# Mutating a two-helix minibinder against a bacterial acyltransferase

The target is a phospholipid/glycerol acyltransferase domain-containing protein from Bacteroidota, possibly a single domain of it. The site combines a hydrophobic, aromatic-rich helical surface with loops bearing polar groups.

Target sequence: MKRIARLILVNVFGWKIIGDFPDFKKSVLIFAPHTSYYDGLFGKLYMMKVGVHYKFLSKKELFRFPLKYFFRAYGSIPVDGSSKYINQIVELFLDSPELHILISPEGQLAKTDRWKKGFYYMATKAKVPIVVGYMDYTKKEIGVKGIIEDIGNFNEAMLKINNMYKDVKGKYPENFALDKRLSK

Starting binder, 65 residues: SLSPEEEMELIMLRLEIMMVRILEKVRESGASEDEQEKVKFRLQMEKSAVHLEMKMLLEKEKEKQ

A model of the two together, with the target as the first chain:
């Protein structure tokens, strides 16, 4: 399936795959800008092309009967806005020899300048690096923009992340904003 | 030269591409986030039902061996 995913990304959708996915066994992979339902599709195709063990998060509202049984079978993890899911993810990292968690820190397709902090807490508690993934629809680039291994506090991490995303164009650039919580 | 499992994954991937196109068009039409979530839930239900049926057919073929 790796070769088929690559053919679809590159030849059907015209993406240029940039860089190599890092040789970590465990990471939190974030992706932004996130302004289109296509972003999730291309993120999945990218991870299929890379061929690592990964899981993605879904809103808890989708985990109602009967879909909750299907989503658990497909490896989806429910998120309800509380911090309880972070401990579940940390335990999953501890129990797995290889695991990458895919998450959009924006948490929504609508424009937001207050990104969710879950990616930071799960990475720091599990002691895994943050891989900064991106999709630039203008340049048609998909891949890794950077890696954060020495995460520091949230403001330090977000400063690096904002700098990496400042020139990246999502599918609907008018719907993207960097996180504004950085204060003096 | 695709295995039956690989053919299933390709069919499911084509279905996912179609669902993304539908959701994007629904969003572009001005649908609220609540309306979008309802459409997404129904599409996921249909996708999951197709996937389960295909897995059951593959298991029946293996049991004949």
């Amino acid at each position: 399936m790796k070769r088929i995913a690559r053919l679809i990304l590159v030849n059907v959708f015209g993406w240029k795959i940039i860089g190599d996915f890092p040789d970590f066994k465990k990471s939190v992979l974030i992706f932004a800008p996130h302004t289109s339902y296509y972003d999730g599709l291309f993120g999945k195709l990218y991870m299929m092309k890379v061929g690592v063990h990964y899981k993605f998060l879904s809103k808890k509202e989708l985990f109602r009967f009967p879909l909750k049984y299907f989503f658990r079978a497909y490896g989806s993890i429910p998120v309800d806005g509380s911090s309880k899911y972070i401990n579940q993810i940390v335990e999953l990292f501890l129990d797995s020899p290889e695991l990458h968690i895919l998450i959009s820190p924006e948490g929504q397709l609508a424009k937001t300048d207050r990104w969710k902090k879950g990616f930071y807490y799960m990475a720091t508690k599990a002691k895994v690096p943050i891989v900064v993934g991106y999709m630039d629809y203008t340049k048609k680039e998909i891949g890794v923009k950077g890696i954060i291994e020495d995460i520091g506090n949230f403001n330090e991490a977000m400063l690096k992340i904002n700098n990496m995303y400042k020139d990246v164009k999502g599918k609907y650039p008018e719907n993207f904003a960097l996180d504004k919580r950085l204060s003096k | 030269s695709l295995s039956p499992e690989e053919e299933m994954e390709l069919i499911m991937l084509r279905l996912e591409i179609m669902m993304v196109r539908i959701l994007e068009k629904v969003r572009e039409s001005g649908a609220s986030e609540d309306e979008q979530e309802k459409v997404k839930f129904r599409l996921q239900m249909e996708k999951s039902a197709v996937h389960l049926e295909m897995k059951m057919l593959l298991e029946k073929e293996k049991e004949k061996q």

All structures and binding effects described here are computed, and none has been measured.

## Helix 1 and its neighbors on helix 2

Candidate 1 introduces E16D and F41A into the starting design. Binder E16 lies against target K44 in a salt bridge, while F41 touches target L62, R64 and L67. The pair is predicted to be neutral, so the start remains the current lead. D16 keeps the salt bridge and A41 has no steady partner, suggesting that the ring is dispensable here.

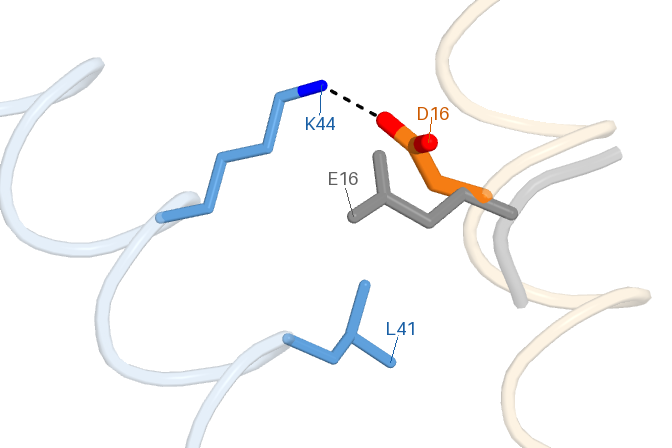
E16D beside target L41 and K44, with the old side chain gray, the new one orange and target residues blue. In every panel, a dashed line is a polar contact in that particular model; the description keeps to bonds found in a majority of the models.

Candidate 2 combines I17V and H51V. Binder I17 rests on target F13 and L41, and H51 on target Y74. A weaker binder is expected. V17 retains only target L41, and V51 grazes target Y74, so valine may be too short at either position.

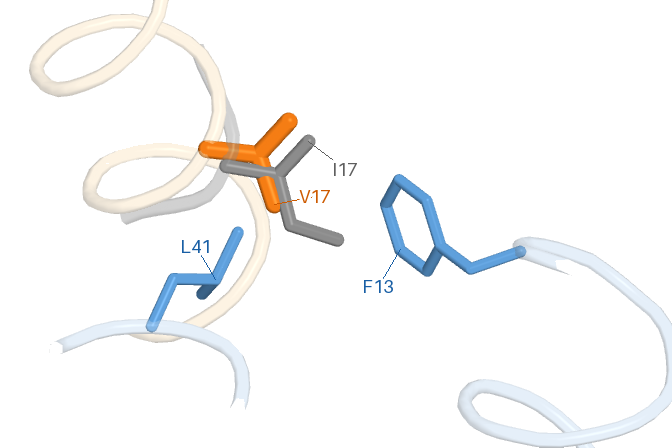
I17V with target F13 and L41.

Candidate 3 carries L13K and L23F, replacing leucines that meet target L45 and Y37, respectively. It is predicted to be strongly deleterious, and the binder cannot be placed reliably. A lysine charge in hydrophobic surroundings is a plausible cause, although the bulkier phenylalanine may contribute.

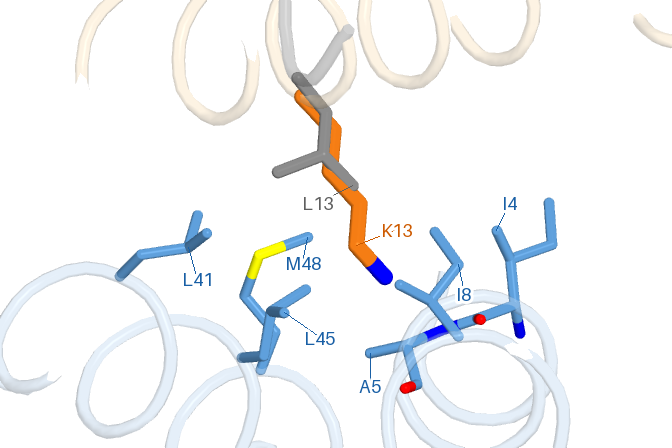
L13K overlaid on the lead's pose, near target I4, A5, I8, L41, L45 and M48.

In candidate 4, Q36L and S48V alter helix 2. Binder Q36 hydrogen-bonds to target Y37, and S48 sits against target F70. This is expected to be a much weaker binder, with an uncertain binding mode. Leucine cannot supply that hydrogen bond, and branched valine may crowd a close approach.

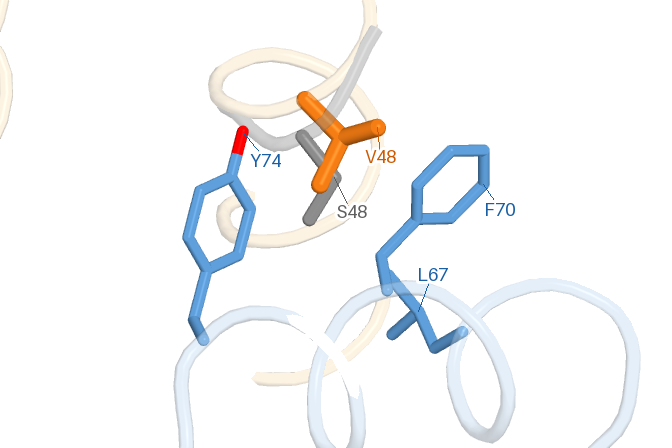
S48V with target L67, F70 and Y74.

## Around target Y37 and L62

Candidate 5 pairs E24R with F41R. Binder E24 hydrogen-bonds to target S36, Y172 and the Y37 backbone, and forms a salt bridge with target K171. Binder F41 covers the patch around target L62. The mutations are predicted to be highly deleterious, leaving no dependable pose. The arginines may be repelled by target K171 and R64, and neither can accept hydrogen bonds as a carboxylate does.

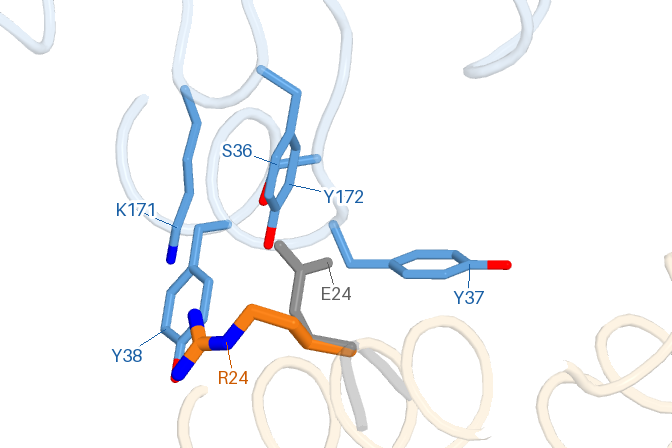
E24R overlaid on the lead's pose, near target S36, Y37, Y38, K171 and Y172.

Candidate 6 makes V20T and F41E. Binder V20 nestles against target Y37 and Y38, and F41 against target L62, R64 and L67. Much weaker binding is expected, and the complex is poorly defined. Both mutations bring polar groups to largely nonpolar contacts, where shedding water is probably costly.

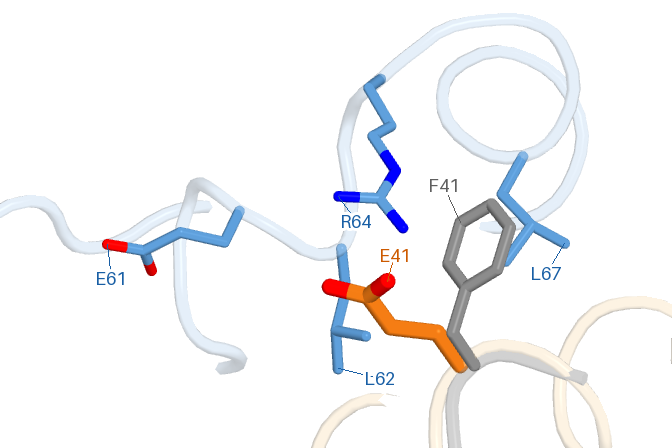
F41E overlaid on the lead's pose, near target E61, L62, R64 and L67.

Candidate 7 introduces E28R and Q44R. Binder E28 hydrogen-bonds to target Y172, while Q44 contacts target L67 and F71. The effect is predicted to be strongly deleterious. No trustworthy placement emerges, but a lost hydrogen-bond acceptor or a charge beside hydrophobic residues could be responsible.

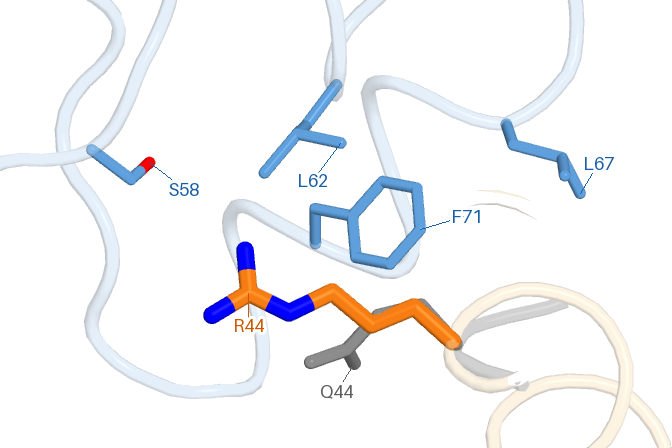
Q44R with target S58, L62, L67 and F71.

Candidate 8 has L23V and E24W, changing the leucine on target Y37 and the glutamate bonded to target S36 and Y172. It is expected to be a far weaker binder, and its orientation is unresolved. Tryptophan probably cannot replace the carboxylate's polar network, while valine is less suited to a helix than leucine.

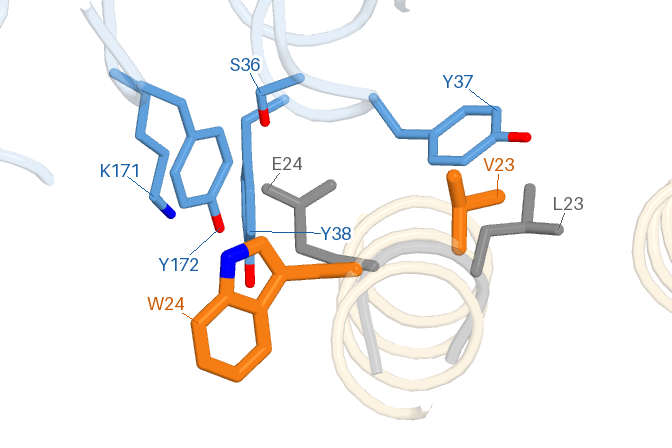
E24W and L23V overlaid on the lead's pose, near target S36, Y37, Y38, K171 and Y172.

## Helix 2 and the surface around target F70

Candidate 9 brings E33I and K55W. Binder E33 only brushes target A110, and K55 has no consistent target partner. The pair is predicted to be beneficial and becomes the current lead. Neither new residue makes a steady target contact, and the salt bridge from binder E24 to target K171 drops out of this model. The contacts do not explain the gain.

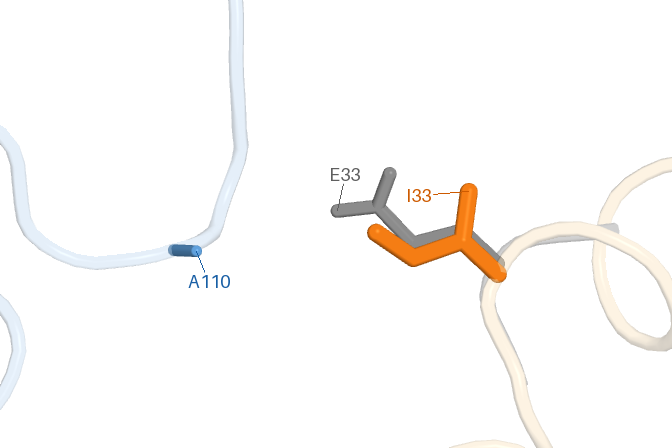
E33I with target A110.

Candidate 10 adds K47M and A49Y. Binder K47 leans on target Y74, while A49 makes no lasting contact. A much stronger binder is expected, and both mutations join the current lead. M47 now meets target F70, and Y49 reaches target P66. Elsewhere, binder E9 gains a hydrogen bond to target Y74 as binder H51 loses one, and binder M12 meets target F70 as binder L52 leaves it. Better nonpolar coverage probably helps, though neither mutation can be credited alone.

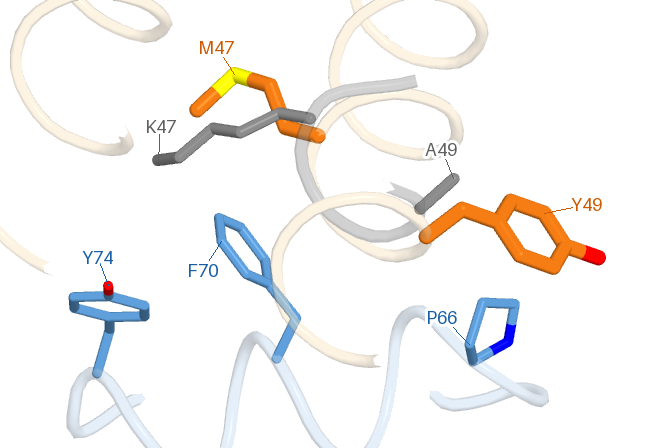
K47M and A49Y with target P66, F70 and Y74.

Candidate 11 applies M45I and Y49F to this lead. Both original residues touch target P66, and binder M45 also touches target L67. The combination is predicted to be deleterious. Those contacts persist and F49 adds target F65, but binder E9 loses target Y74. A subtle shift in fit may outweigh the added contact.

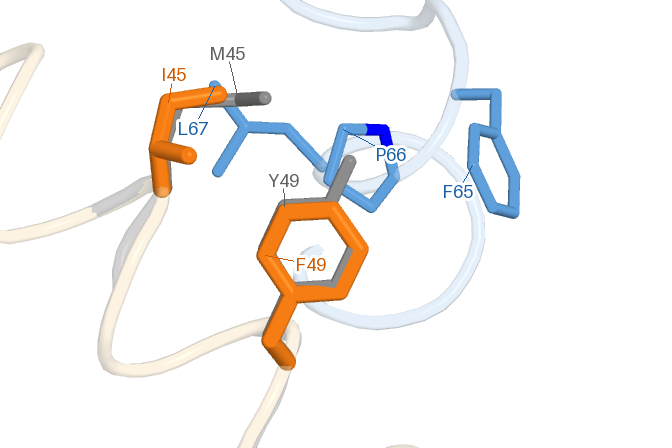
M45I and Y49F with target F65, P66 and L67.

Candidate 12 contains Q36R and Q44S. In the current lead, Q36 hydrogen-bonds to target Y37 and Q44 rests on target F71. Binding is expected to be weaker. R36 keeps the hydrogen bond, but S44 merely skims target L67, and binder R27 loses target L109. Reduced packing is a likely explanation.

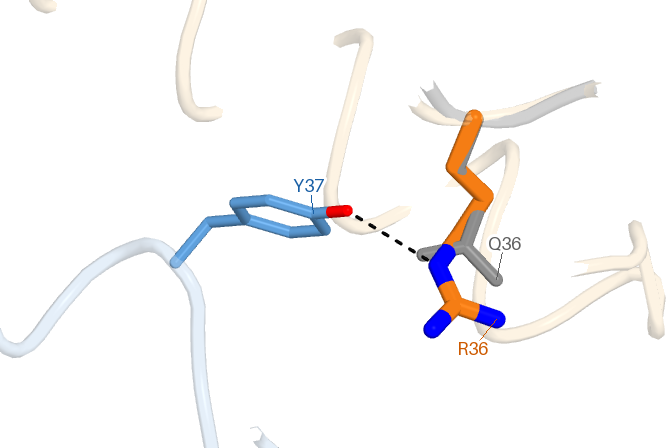
Q36R with target Y37.

## Along helix 1, from target Y37 to F70

Candidate 13 makes L23P and E24D, where binder L23 contacts target Y37 and E24 bonds to target S36, Y37, K171 and Y172. It is predicted to be severely deleterious, with no reliable bound arrangement. Proline probably disrupts the helix, and aspartate may fall short despite keeping the charge.

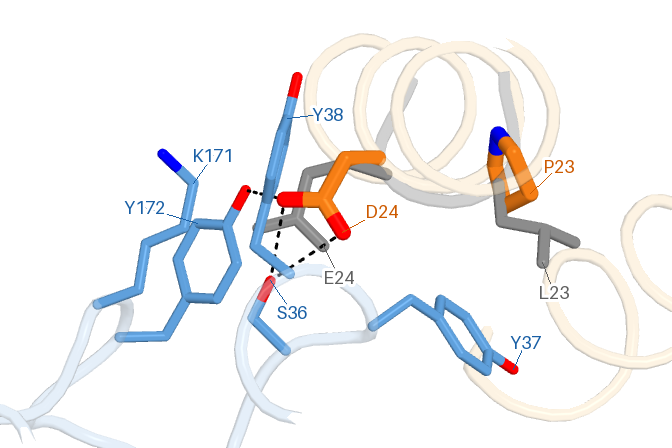
E24D and L23P with target S36, Y37, Y38, K171 and Y172.

Candidate 14 combines L23Y and M47V, at positions touching target Y37 and F70, respectively. It is expected to be a weaker binder. Y23 stays on target Y37, but neither V47 nor binder M12 holds target F70, and binder E24 loses its salt bridge. Uncovering that target ring may cost more than new contacts near target L62 return.

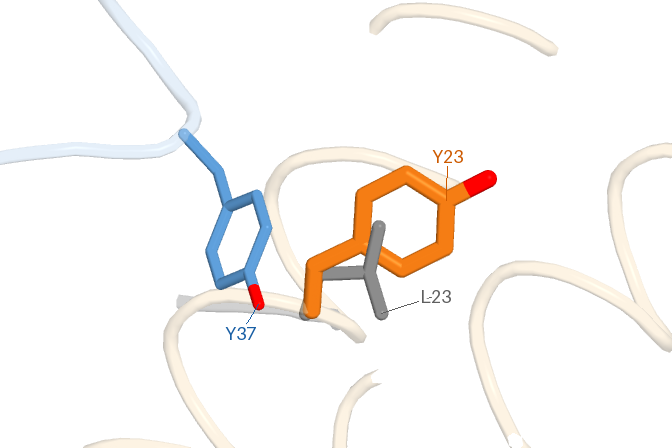
L23Y with target Y37.

Candidate 15 carries L10E and R27S. Binder L10 lightly contacts target M1 and I4. Binder R27 hydrogen-bonds to the target T35 backbone and lies along target Y37 and L109. The pair is predicted to be strongly deleterious. E10 just grazes target M1, and S27 keeps only a faint contact with target Y37. Losing arginine's reach is a plausible cause, though the new charge at position 10 may also matter.

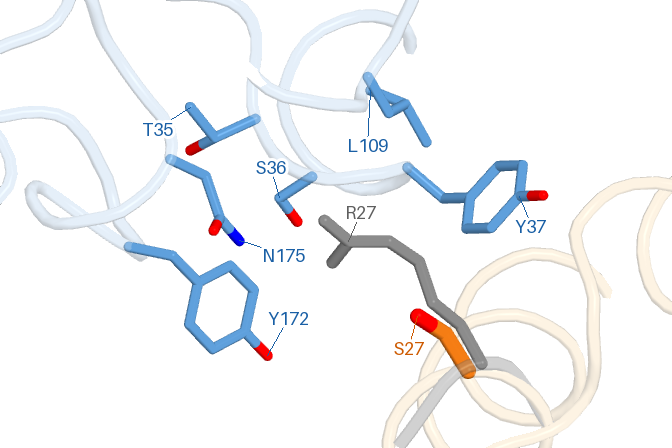
R27S with target T35, S36, Y37, L109, Y172 and N175.

Candidate 16 introduces L13M and V20F. Binder L13 sits against target I8 and L45, and V20 against target Y37 and Y38. A far weaker binder is expected, and no convincing pose is found. Both replacements are hydrophobic, so shape is the likelier problem, perhaps through phenylalanine crowding the target tyrosines.

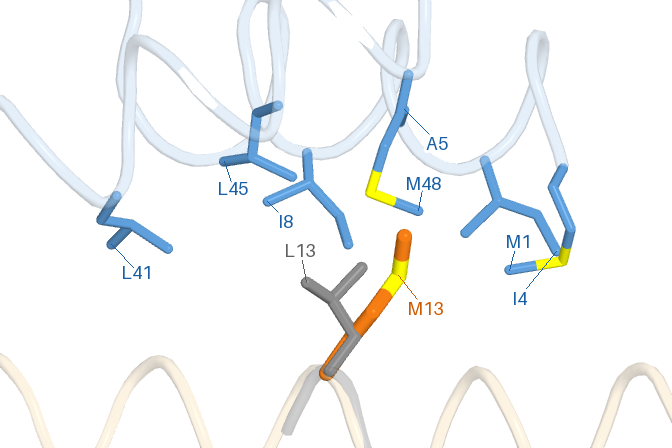
L13M with target M1, I4, A5, I8, L41, L45 and M48.

Candidate 17 has M12W and F41W. Binder M12 touches target F70, and F41 touches target L62 and L67. The mutations are predicted to be highly deleterious. W12 keeps target F70 and adds A73, but W41 scarcely reaches target L67, and binder E9 loses target Y74. The large rings may disturb the surrounding fit.

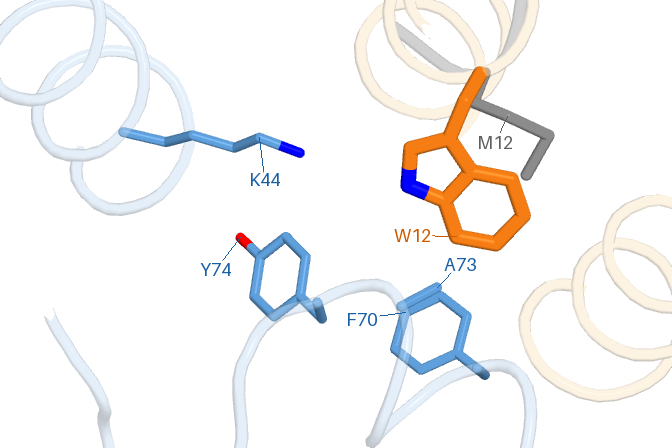
M12W with target K44, F70, A73 and Y74.

## The whole interface

The best design overall is candidate 10, carrying E33I, K47M, A49Y and K55W. It is expected to be a much stronger binder than the start, and its interface is modelled with confidence.

Final sequence: SLSPEEEMELIMLRLEIMMVRILEKVRESGASIDEQEKVKFRLQMEMSYVHLEMWMLLEKEKEKQ

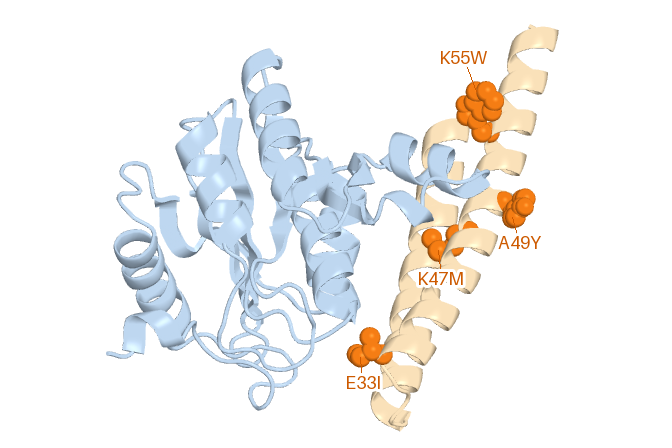
The final complex, with the target pale blue, the binder pale orange and side chains that differ from the start as orange spheres.

Because the mutations come in pairs, preferences at single positions are inferences. On binder helix 1, the predictions favor aliphatic L13, I17, V20 and L23 against the target's hydrophobic surface. They also favor keeping E24, R27 and E28 for hydrogen bonds to the target loops around T35, S36 and Y172. Either acidic residue at binder position 16 can pair with target K44.

On helix 2, the predictions favor flexible, nonpolar M45 and M47, small S48 and aromatic Y49 over target P66, L67 and F70, with binder Q36 and Q44 retained. Binder I33 and W55 are favored together without an evident interface role. Binder position 41 appears to tolerate alanine, whereas candidates with a charge or tryptophan there fare poorly.

The predictions argue against placing charges at hydrophobic contacts, proline within a helix or bulky rings in snug positions, and against shortening the side chains that reach target F70 or the polar loops.